The target is a ryanodine receptor Ryr domain-containing protein.

Target sequence: MNQNIELIAKVCHSVNKAYCESINDFSQVDWEDAPEWQVDSAINGVKYHLENDVTPEQSHESWLKQKLEEGWVYGKEKDAELKTHPCIMRYDELPKRQQAKDKLFKSVVDSFKGQQHV

Starting nanobody, numbered sequentially along its chain: QVQLQESGGGLVQAGGSLRLSCAKSGRTIPLIAMGWFRQAPGKEREFVAAIGWNSGRANYADSVKGRFTILRDKGMNTAYLQMNSLEPEDTAVYYCAADADPMVFEGGYDFWGQGTQVTVSS

Backbone model:
Amino acid sequence: MNQNIELIAKVCHSVNKAYCESINDFSQVDWEDAPEWQVDSAINGVKYHLENDVTPEQSHESWLKQKLEEGWVYGKEKDAELKTHPCIMRYDELPKRQQAKDKLFKSVVDSFKGQQHV
Amino acid sequence: QVQLQESGGGLVQAGGSLRLSCAKSGRTIPLIAMGWFRQAPGKEREFVAAIGWNSGRANYADSVKGRFTILRDKGMNTAYLQMNSLEPEDTAVYYCAADADPMVFEGGYDFWGQGTQVTVSS
């Protein structure tokens, strides 16, 4: 299907950066300067959405179920020793800015899926 | 459950080399990154190196740049830390860590190994 997974991930990153700037968040760097975890998270996310047809809500709820079974609880900071994570909550309780980022990510990936079928 | 097992630590003379390994076993889950941290007696745990699991992009602490190299073998589910030109100040317990959080916009490590001792004698 798509051998350009990294290209799609770069587009997703650029869209996220533009969205953040539209809400006065200038914390995002260009793709070329992004740390290893951010690049890999984007690549993994693209692969996930190319291989699966799930909504951002479905993806989050699956992740949440697994974290709860592992004993994670809500905490302001992610901490593997304490097993706390700031996103241990239902999808509809996530900040709207987070929901928007997730929706934009999936929408970008989906548009590349649609192009291949057109 | 995901498990991380470090190996390859030991005693080495200053100027020598060691290669640490960290093998991931247990449940099959997507990895985002693997990294190495170290903690010397009386000090806080500090970052050493990390590698993006899919991209291969590596990042290093300034204190080890040019001396240490992080590598990964996806087929073996293993990360390596090649440590060259070792100094007594590199003496520490070295911990492997894995980031397997599918949340695209959140960094951090979900799993930690038990640690392996590296001792560099002068």
């Amino acid at each position: 299907m798509n051998q350009n997974i990294e290209l799609i991930a770069k587009v997703c990153h650029s869209v996220n950066k533009a969205y953040c700037e539209s809400i006065n968040d200038f914390s995002q760097v260009d793709w070329e300067d992004a740390p290893e975890w951010q690049v890999d998270s984007a690549i993994n996310g693209v692969k996930y959405h190319l291989e699966n047809d799930v909504t951002p809500e479905q993806s989050h709820e699956s992740w949440l179920k697994q974290k709860l079974e592992e004993g994670w609880v809500y905490g302001k900071e992610k901490d593997a020793e304490l097993k706390t994570h700031p996103c241990i909550m239902r999808y509809d309780e996530l900040p709207k800015r987070q929901q928007a980022k997730d929706k934009l990510f999936k929408s970008v990936v989906d548009s590349f899926k649609g192009q291949q079928h057109v | 459950q995901v498990q991380l097992q470090e190996s390859g630590g030991g005693l080495v003379q200053a100027g020598g080399s060691l290669r640490l390994s960290c093998a991931k076993s247990g449940r099959t889950i997507p990895l985002i990154a693997m990294g190495w941290f170290r903690q010397a007696p009386g000090k806080e745990r500090e970052f050493v190196a990390a590698i993006g699991w899919n991209s291969g992009r590596a990042n290093y602490a300034d204190s080890v740049k040019g001396r240490f190299t992080i590598l990964r073998d996806k087929g073996m589910n293993t990360a390596y830390l090649q440590m060259n030109s070792l100094e007594p100040e590199d003496t520490a317990v070295y911990y492997c860590a894995a980031d397997a959080d599918p949340m695209v916009f959140e960094g951090g490590y979900d799993f930690w190994g038990q640690g392996t001792q590296v001792t560099v004698s002068s």

All structures and effects described here are computed, and none comes from a binding measurement.

## Mutant 1

What does M103→G/F105→G do in the starting nanobody's CDR3?

Prediction: It is expected to hurt. Neither version has a reliable pose, so contacts cannot explain why. The starting sequence remains the parent.

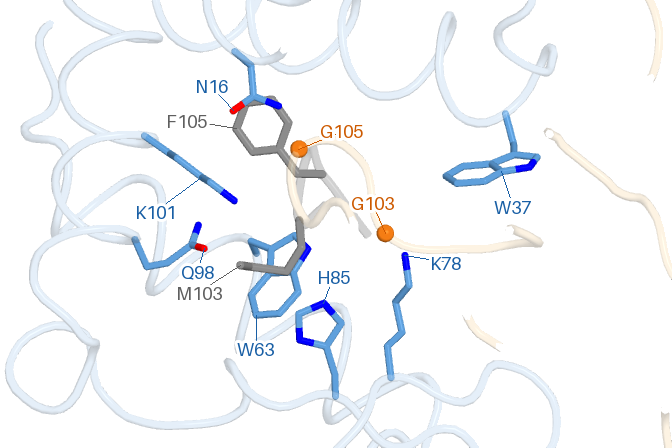
M103→G/F105→G with target W37, W63, K78 and H85; close-ups show old side chains gray, new ones orange and target residues blue. Dashes in these pictures mark polar contacts in a single prediction; the text counts only contacts that most of the models share.

## Mutant 2

How does A50→K/G52→K in CDR2 fare?

Prediction: The pair is computed to be unfavorable and is dropped. Two small residues become long and positive, but the pose remains too uncertain to interpret.

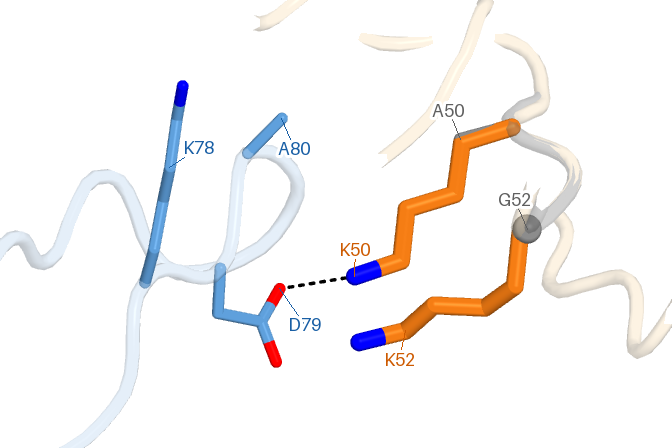
A50→K/G52→K with target K78, D79 and A80, the parent overlaid on the mutant's pose.

## Mutant 3

What follows from N54→L in CDR2 with M103→R in CDR3?

Prediction: This is predicted to boost binding greatly, and the mutant becomes the parent. A well-defined pose emerges. L54 packs against target I43 and makes a backbone hydrogen bond to target D40. R103 forms a salt bridge with target D102, hydrogen-bonds to target H60 and lies against target W63 and C87. Arginine seems well suited, offering a long stem for packing and a charged tip, though the two mutations share the credit.

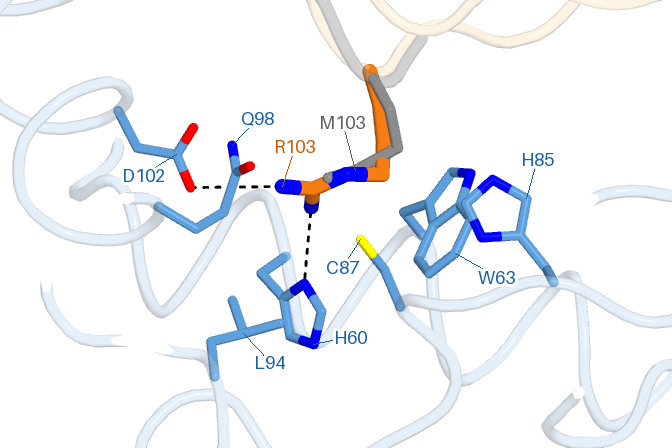
M103→R with target H60, W63, C87 and D102.

## Mutant 4

What is the effect of V104→G/F105→S in CDR3?

Prediction: Binding is expected to stay about level, and the parent is kept. Binder V104 loses its packing on target F105. Binder F105 gives up target H13, N16, A42 and F105, plus a backbone hydrogen bond to target S41. The replacements only graze the target. New contacts may compensate: binder R57 bonds to the backbone of target W31, and binder E106 shifts from target H85 to W37.

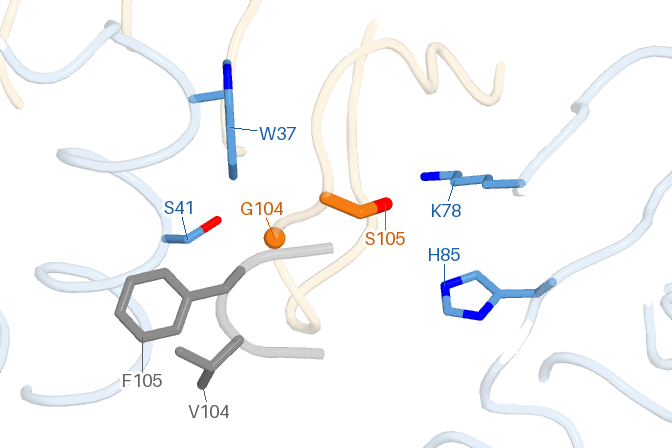
V104→G/F105→S with target W37, S41, K78 and H85, the parent overlaid on the mutant's pose.

## Mutant 5

What happens with S55→F in CDR2 and D101→E in CDR3?

Prediction: It is computed to be strongly unfavorable, so the parent stays. The pose becomes uncertain. In the parent, S55 hydrogen-bonds to target D40 through backbone and side chain, while D101 bonds to target W63 and H85 and pairs with target K78. Phenylalanine lacks the hydroxyl and glutamate reaches farther, so either could disrupt the fit.

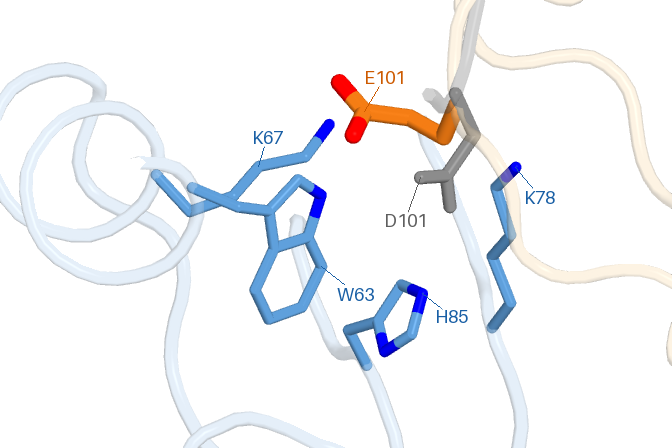
D101→E with target W63, K67, K78 and H85, overlaid on the parent's pose.

## Mutant 6

How does D110→S/F111→S in CDR3 compare with the parent?

Prediction: The pair is predicted to diminish binding sharply and is discarded. D110's salt bridges to target K67 and K78 give way to serine resting on target W72. F111 only brushed target A80, so the lost charge is the likelier cause. Binder R27 also loses its salt bridge to target E70.

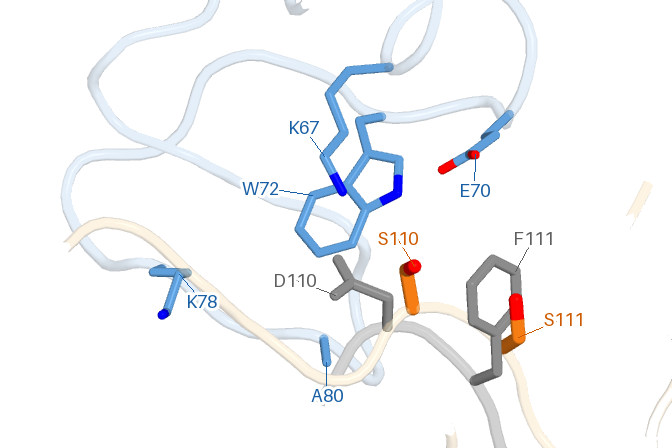
D110→S/F111→S with target K67, W72, K78 and A80.

## Mutant 7

What comes of L54→K in CDR2 with F105→S in CDR3?

Prediction: This is expected to hurt badly and is set aside. No dependable pose remains. Since F105→S was tolerated alongside V104→G, suspicion falls on K54, which puts a charge where leucine met the hydrophobic target I43.

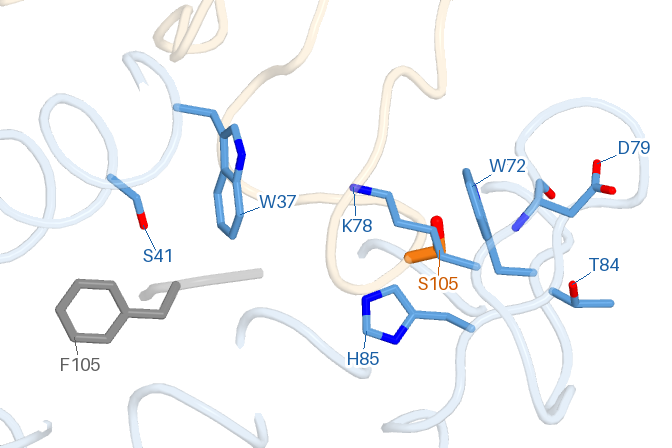
F105→S with target W37, S41, K78 and H85, overlaid on the parent's pose.

## Mutant 8

What does S55→T in CDR2 with G107→S in CDR3 do?

Prediction: A large computed penalty makes this unfavorable, and the parent stands. The pose is no longer reliable. Threonine's extra methyl might crowd target D40, or serine might disfavor the backbone shape that lets binder G107 bond to target K78.

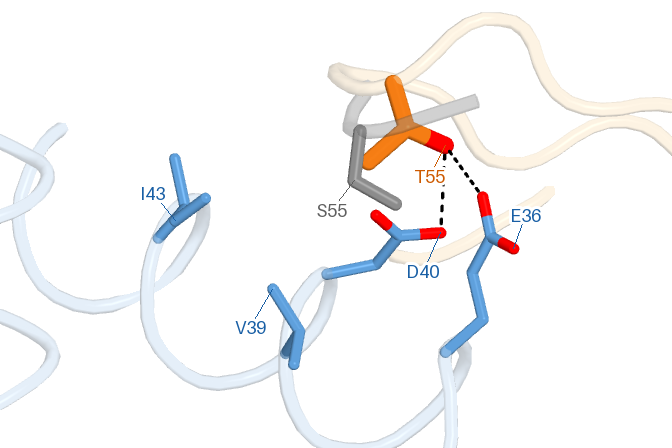
S55→T with target E36, V39, D40 and I43.

## Mutant 9

How does D101→N/Y109→R in CDR3 turn out?

Prediction: It is predicted to diminish binding greatly and is not kept. Neutral N101 loses the salt bridge to target K78 and the bond to target H85, and engages target Q66 instead. Position 109 makes only light contact either way. Removing an acid and adding a base probably suits the target's lysines poorly.

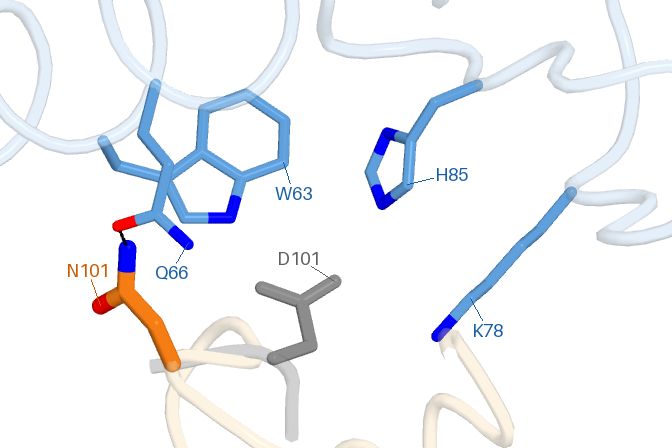
D101→N with target W63, Q66, K78 and H85.

## Mutant 10

What about P30→I in CDR1 with P102→Q in CDR3?

Prediction: The pair is expected to help, giving a new parent. Contacts explain little: position 30 still just brushes target N44, and Q102 touches target W63 less than proline did, while binder R103 gains packing on target Q98. Removing the prolines may let the loops settle differently.

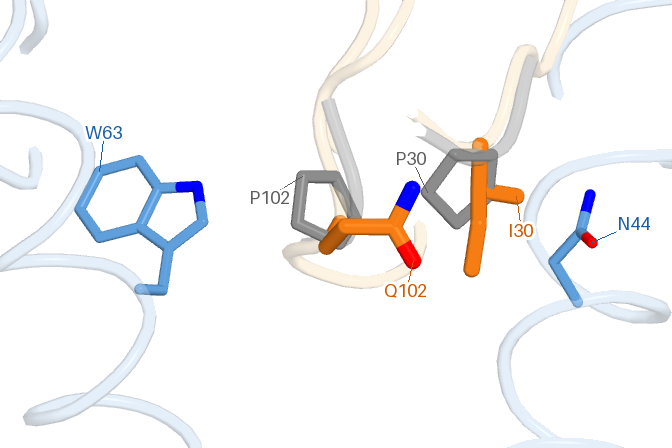
P30→I/P102→Q with target N44 and W63.

## Mutant 11

What results from I30→L in CDR1 and G108→P in CDR3?

Prediction: This is computed to be highly unfavorable, leaving the parent in place. The pose turns uncertain, although I30 and G108 only skimmed target N44 and K78, respectively. Proline is the more drastic mutation and could distort the loop beside binder G107.

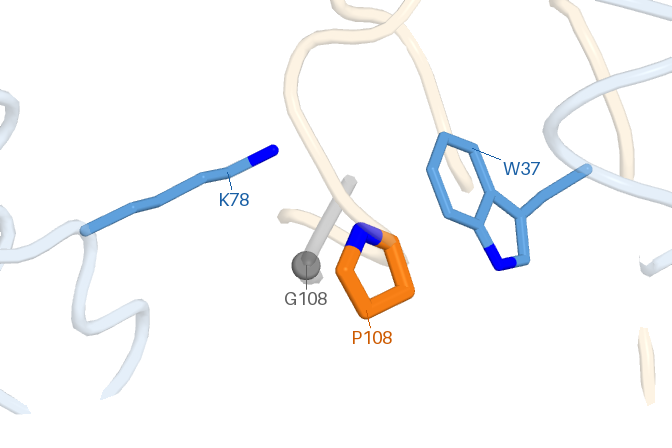
G108→P with target W37 and K78.

## Mutant 12

How does G52→S in CDR2 with Y109→N in CDR3 fare?

Prediction: It is expected to hurt severely and is dropped. No clear pose survives. G52 lay lightly against target E36 and D40, and Y109 against target E36, K78 and A80. Such faint contacts do not explain the loss; loop shape may matter more.

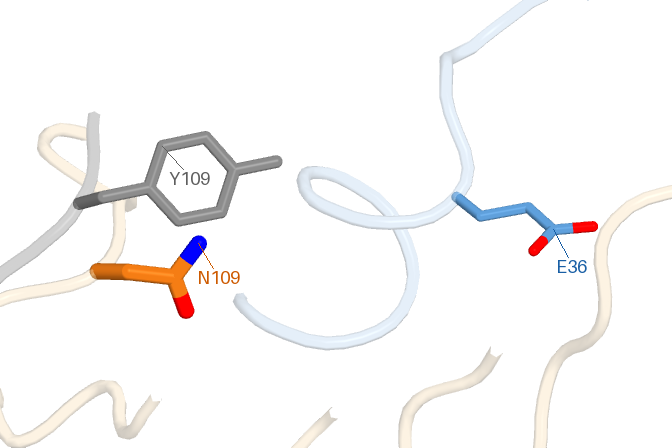
Y109→N with target E36.

## Mutant 13

What is the effect of W53→N in CDR2 with D99→H in CDR3?

Prediction: The mutations are predicted to diminish binding, so the parent is retained. N53 keeps the backbone bond to target D40, and H99 packs on target W37, which aspartate only grazed. However, binder R103 leaves target Q98 and binder F105 leaves target A42. Losing an acid near target K78 may also count.

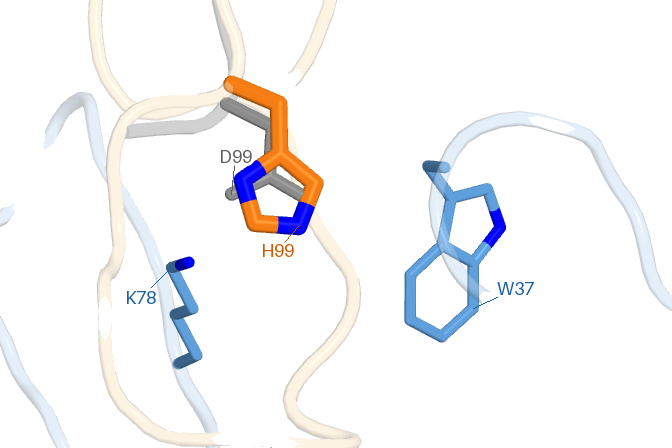
D99→H with target W37 and K78.

## Mutant 14

What does L54→Y/A58→T do in CDR2?

Prediction: It is computed to be favorable and becomes the parent. Y54 keeps the backbone bond to target D40 and packs against target E6 and I43, while binder F105 adds target Q38. Position 58 makes no lasting contact before or after, so tyrosine's broad ring is the likelier contributor.

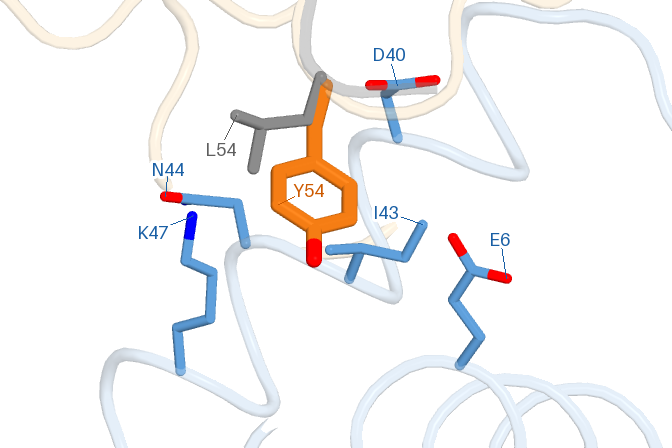
L54→Y with target E6, D40, I43, N44 and K47.

## Mutant 15

How does G108→N/D110→E in CDR3 compare?

Prediction: The pair is expected to hurt and is not adopted. N108 packs on target K78, but E110 keeps only the salt bridge to target K67 and approaches the like-charged target E70. Binder E106 pairs with target K78 in place of binder D101 and D110. The longer acid seems to position its charge less well.

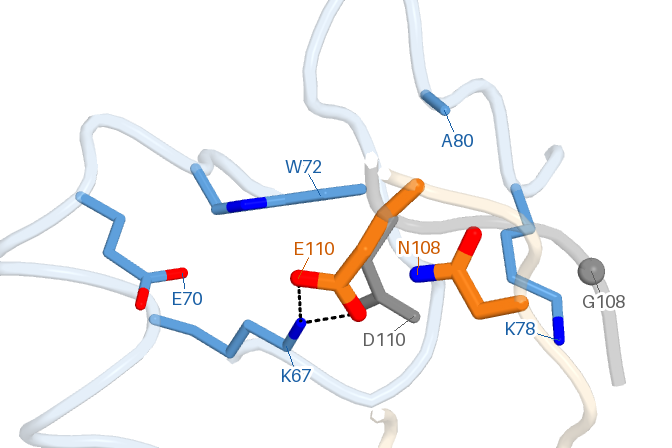
G108→N/D110→E with target K67, E70, W72 and K78.

## Mutant 16

What follows from D101→L/Q102→S in CDR3?

Prediction: This is predicted to diminish binding steeply, and the parent stays. L101 packs on target Q66 and K67 and makes backbone bonds, but cannot replace aspartate's links to target K78 and H85. S102 loses the hydrogen bond to target N44 that Q102 makes in this parent. Both polar losses plausibly contribute.

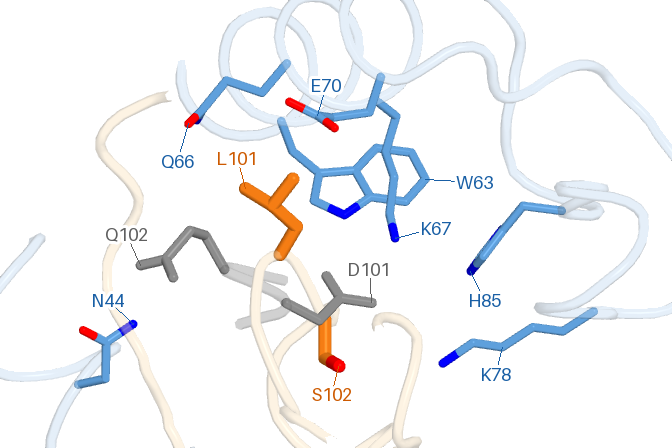
D101→L/Q102→S with target N44, W63, K67, K78 and H85.

## Mutant 17

What happens with I51→R in CDR2 and D110→G in CDR3?

Prediction: It is expected to hurt greatly and is discarded. Position 51 only skims target E36 either way, whereas G110 forfeits the salt bridges to target K67 and K78. Binder D101 picks up target K67 but loses target H85. As with serine, the missing charge is a likely cause.

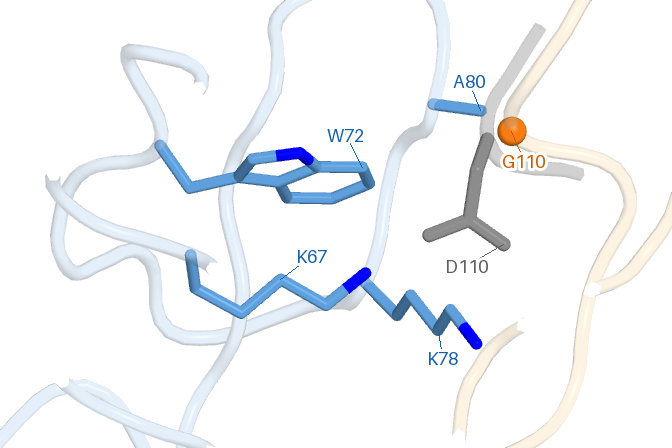
D110→G with target K67, W72, K78 and A80.

## Mutant 18

How does R57→P in CDR2 with Y109→L in CDR3 turn out?

Prediction: The pair is computed to be very unfavorable and is not kept. The pose becomes unreliable. R57 bonded to the backbone of target A34 and lay along target E36 and V39, roles proline is ill-equipped to fill. Losing Y109's ring may matter too, despite its light contacts.

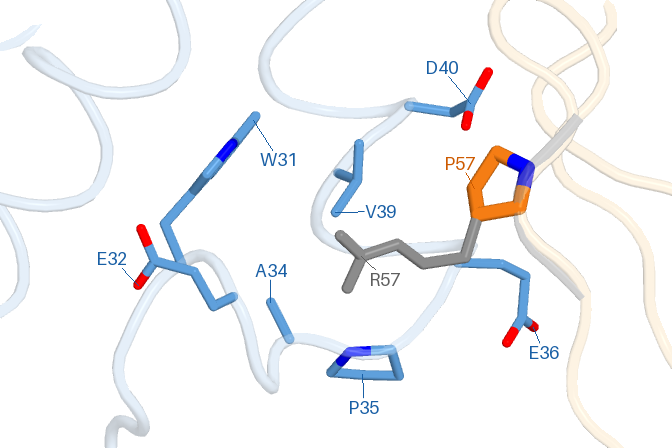
R57→P with target A34, E36 and V39, overlaid on the parent's pose.

## Mutant 19

What comes of Y54→N in CDR2 with Q102→F in CDR3?

Prediction: This is predicted to diminish binding substantially, so the parent stands. N54 adds a hydrogen bond to target D40 but gives up packing on target E6 and I43. F102 trades the bond to target N44 for packing on target W63 and Q66. The new contacts apparently fail to offset the losses.

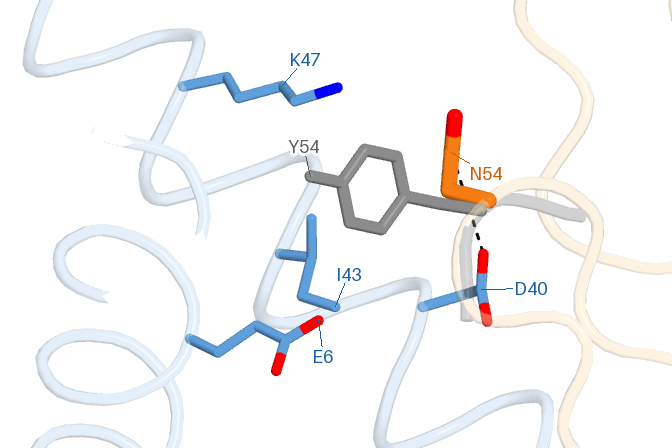
Y54→N with target E6, D40, I43 and K47.

## What the predictions favor

The best design is mutant 14, carrying P30→I/N54→Y/A58→T/P102→Q/M103→R. It has a well-defined pose and is predicted to bind far better than the start.

Final sequence: QVQLQESGGGLVQAGGSLRLSCAKSGRTIILIAMGWFRQAPGKEREFVAAIGWYSGRTNYADSVKGRFTILRDKGMNTAYLQMNSLEPEDTAVYYCAADADQRVFEGGYDFWGQGTQVTVSS

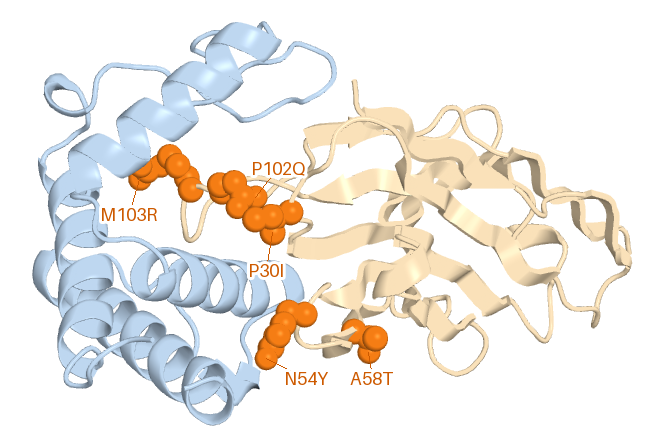
The final complex, with the target pale blue, the binder pale orange and the mutated side chains as orange spheres.

Because mutations came in pairs, preferences at single positions are inferences. In CDR3, the predictions favor arginine at 103, reaching target D102 beside W63, and short acids at 101 and 110 for target K67, K78 and H85. Glutamine at 102 can bond to target N44, and glycines at 107 and 108 seem to suit the loop by target K78. Binder V104 and F105 pack extensively, yet shrinking both is roughly neutral.

In CDR2, binder residues 53 to 55 hold target D40 through backbone hydrogen bonds. The favored side chains are a large, uncharged one at 54 for target I43, serine at 55, and arginine at 57 along target E36 and V39. From CDR1, R27 pairs with target E70.

The predictions argue against neutralizing or lengthening binder D101 or D110, placing lysine or asparagine at 54, and introducing proline at 57 or 108. Binder G52 and Y109 also merit caution: despite their faint contacts, every mutant altering either is computed to be unfavorable.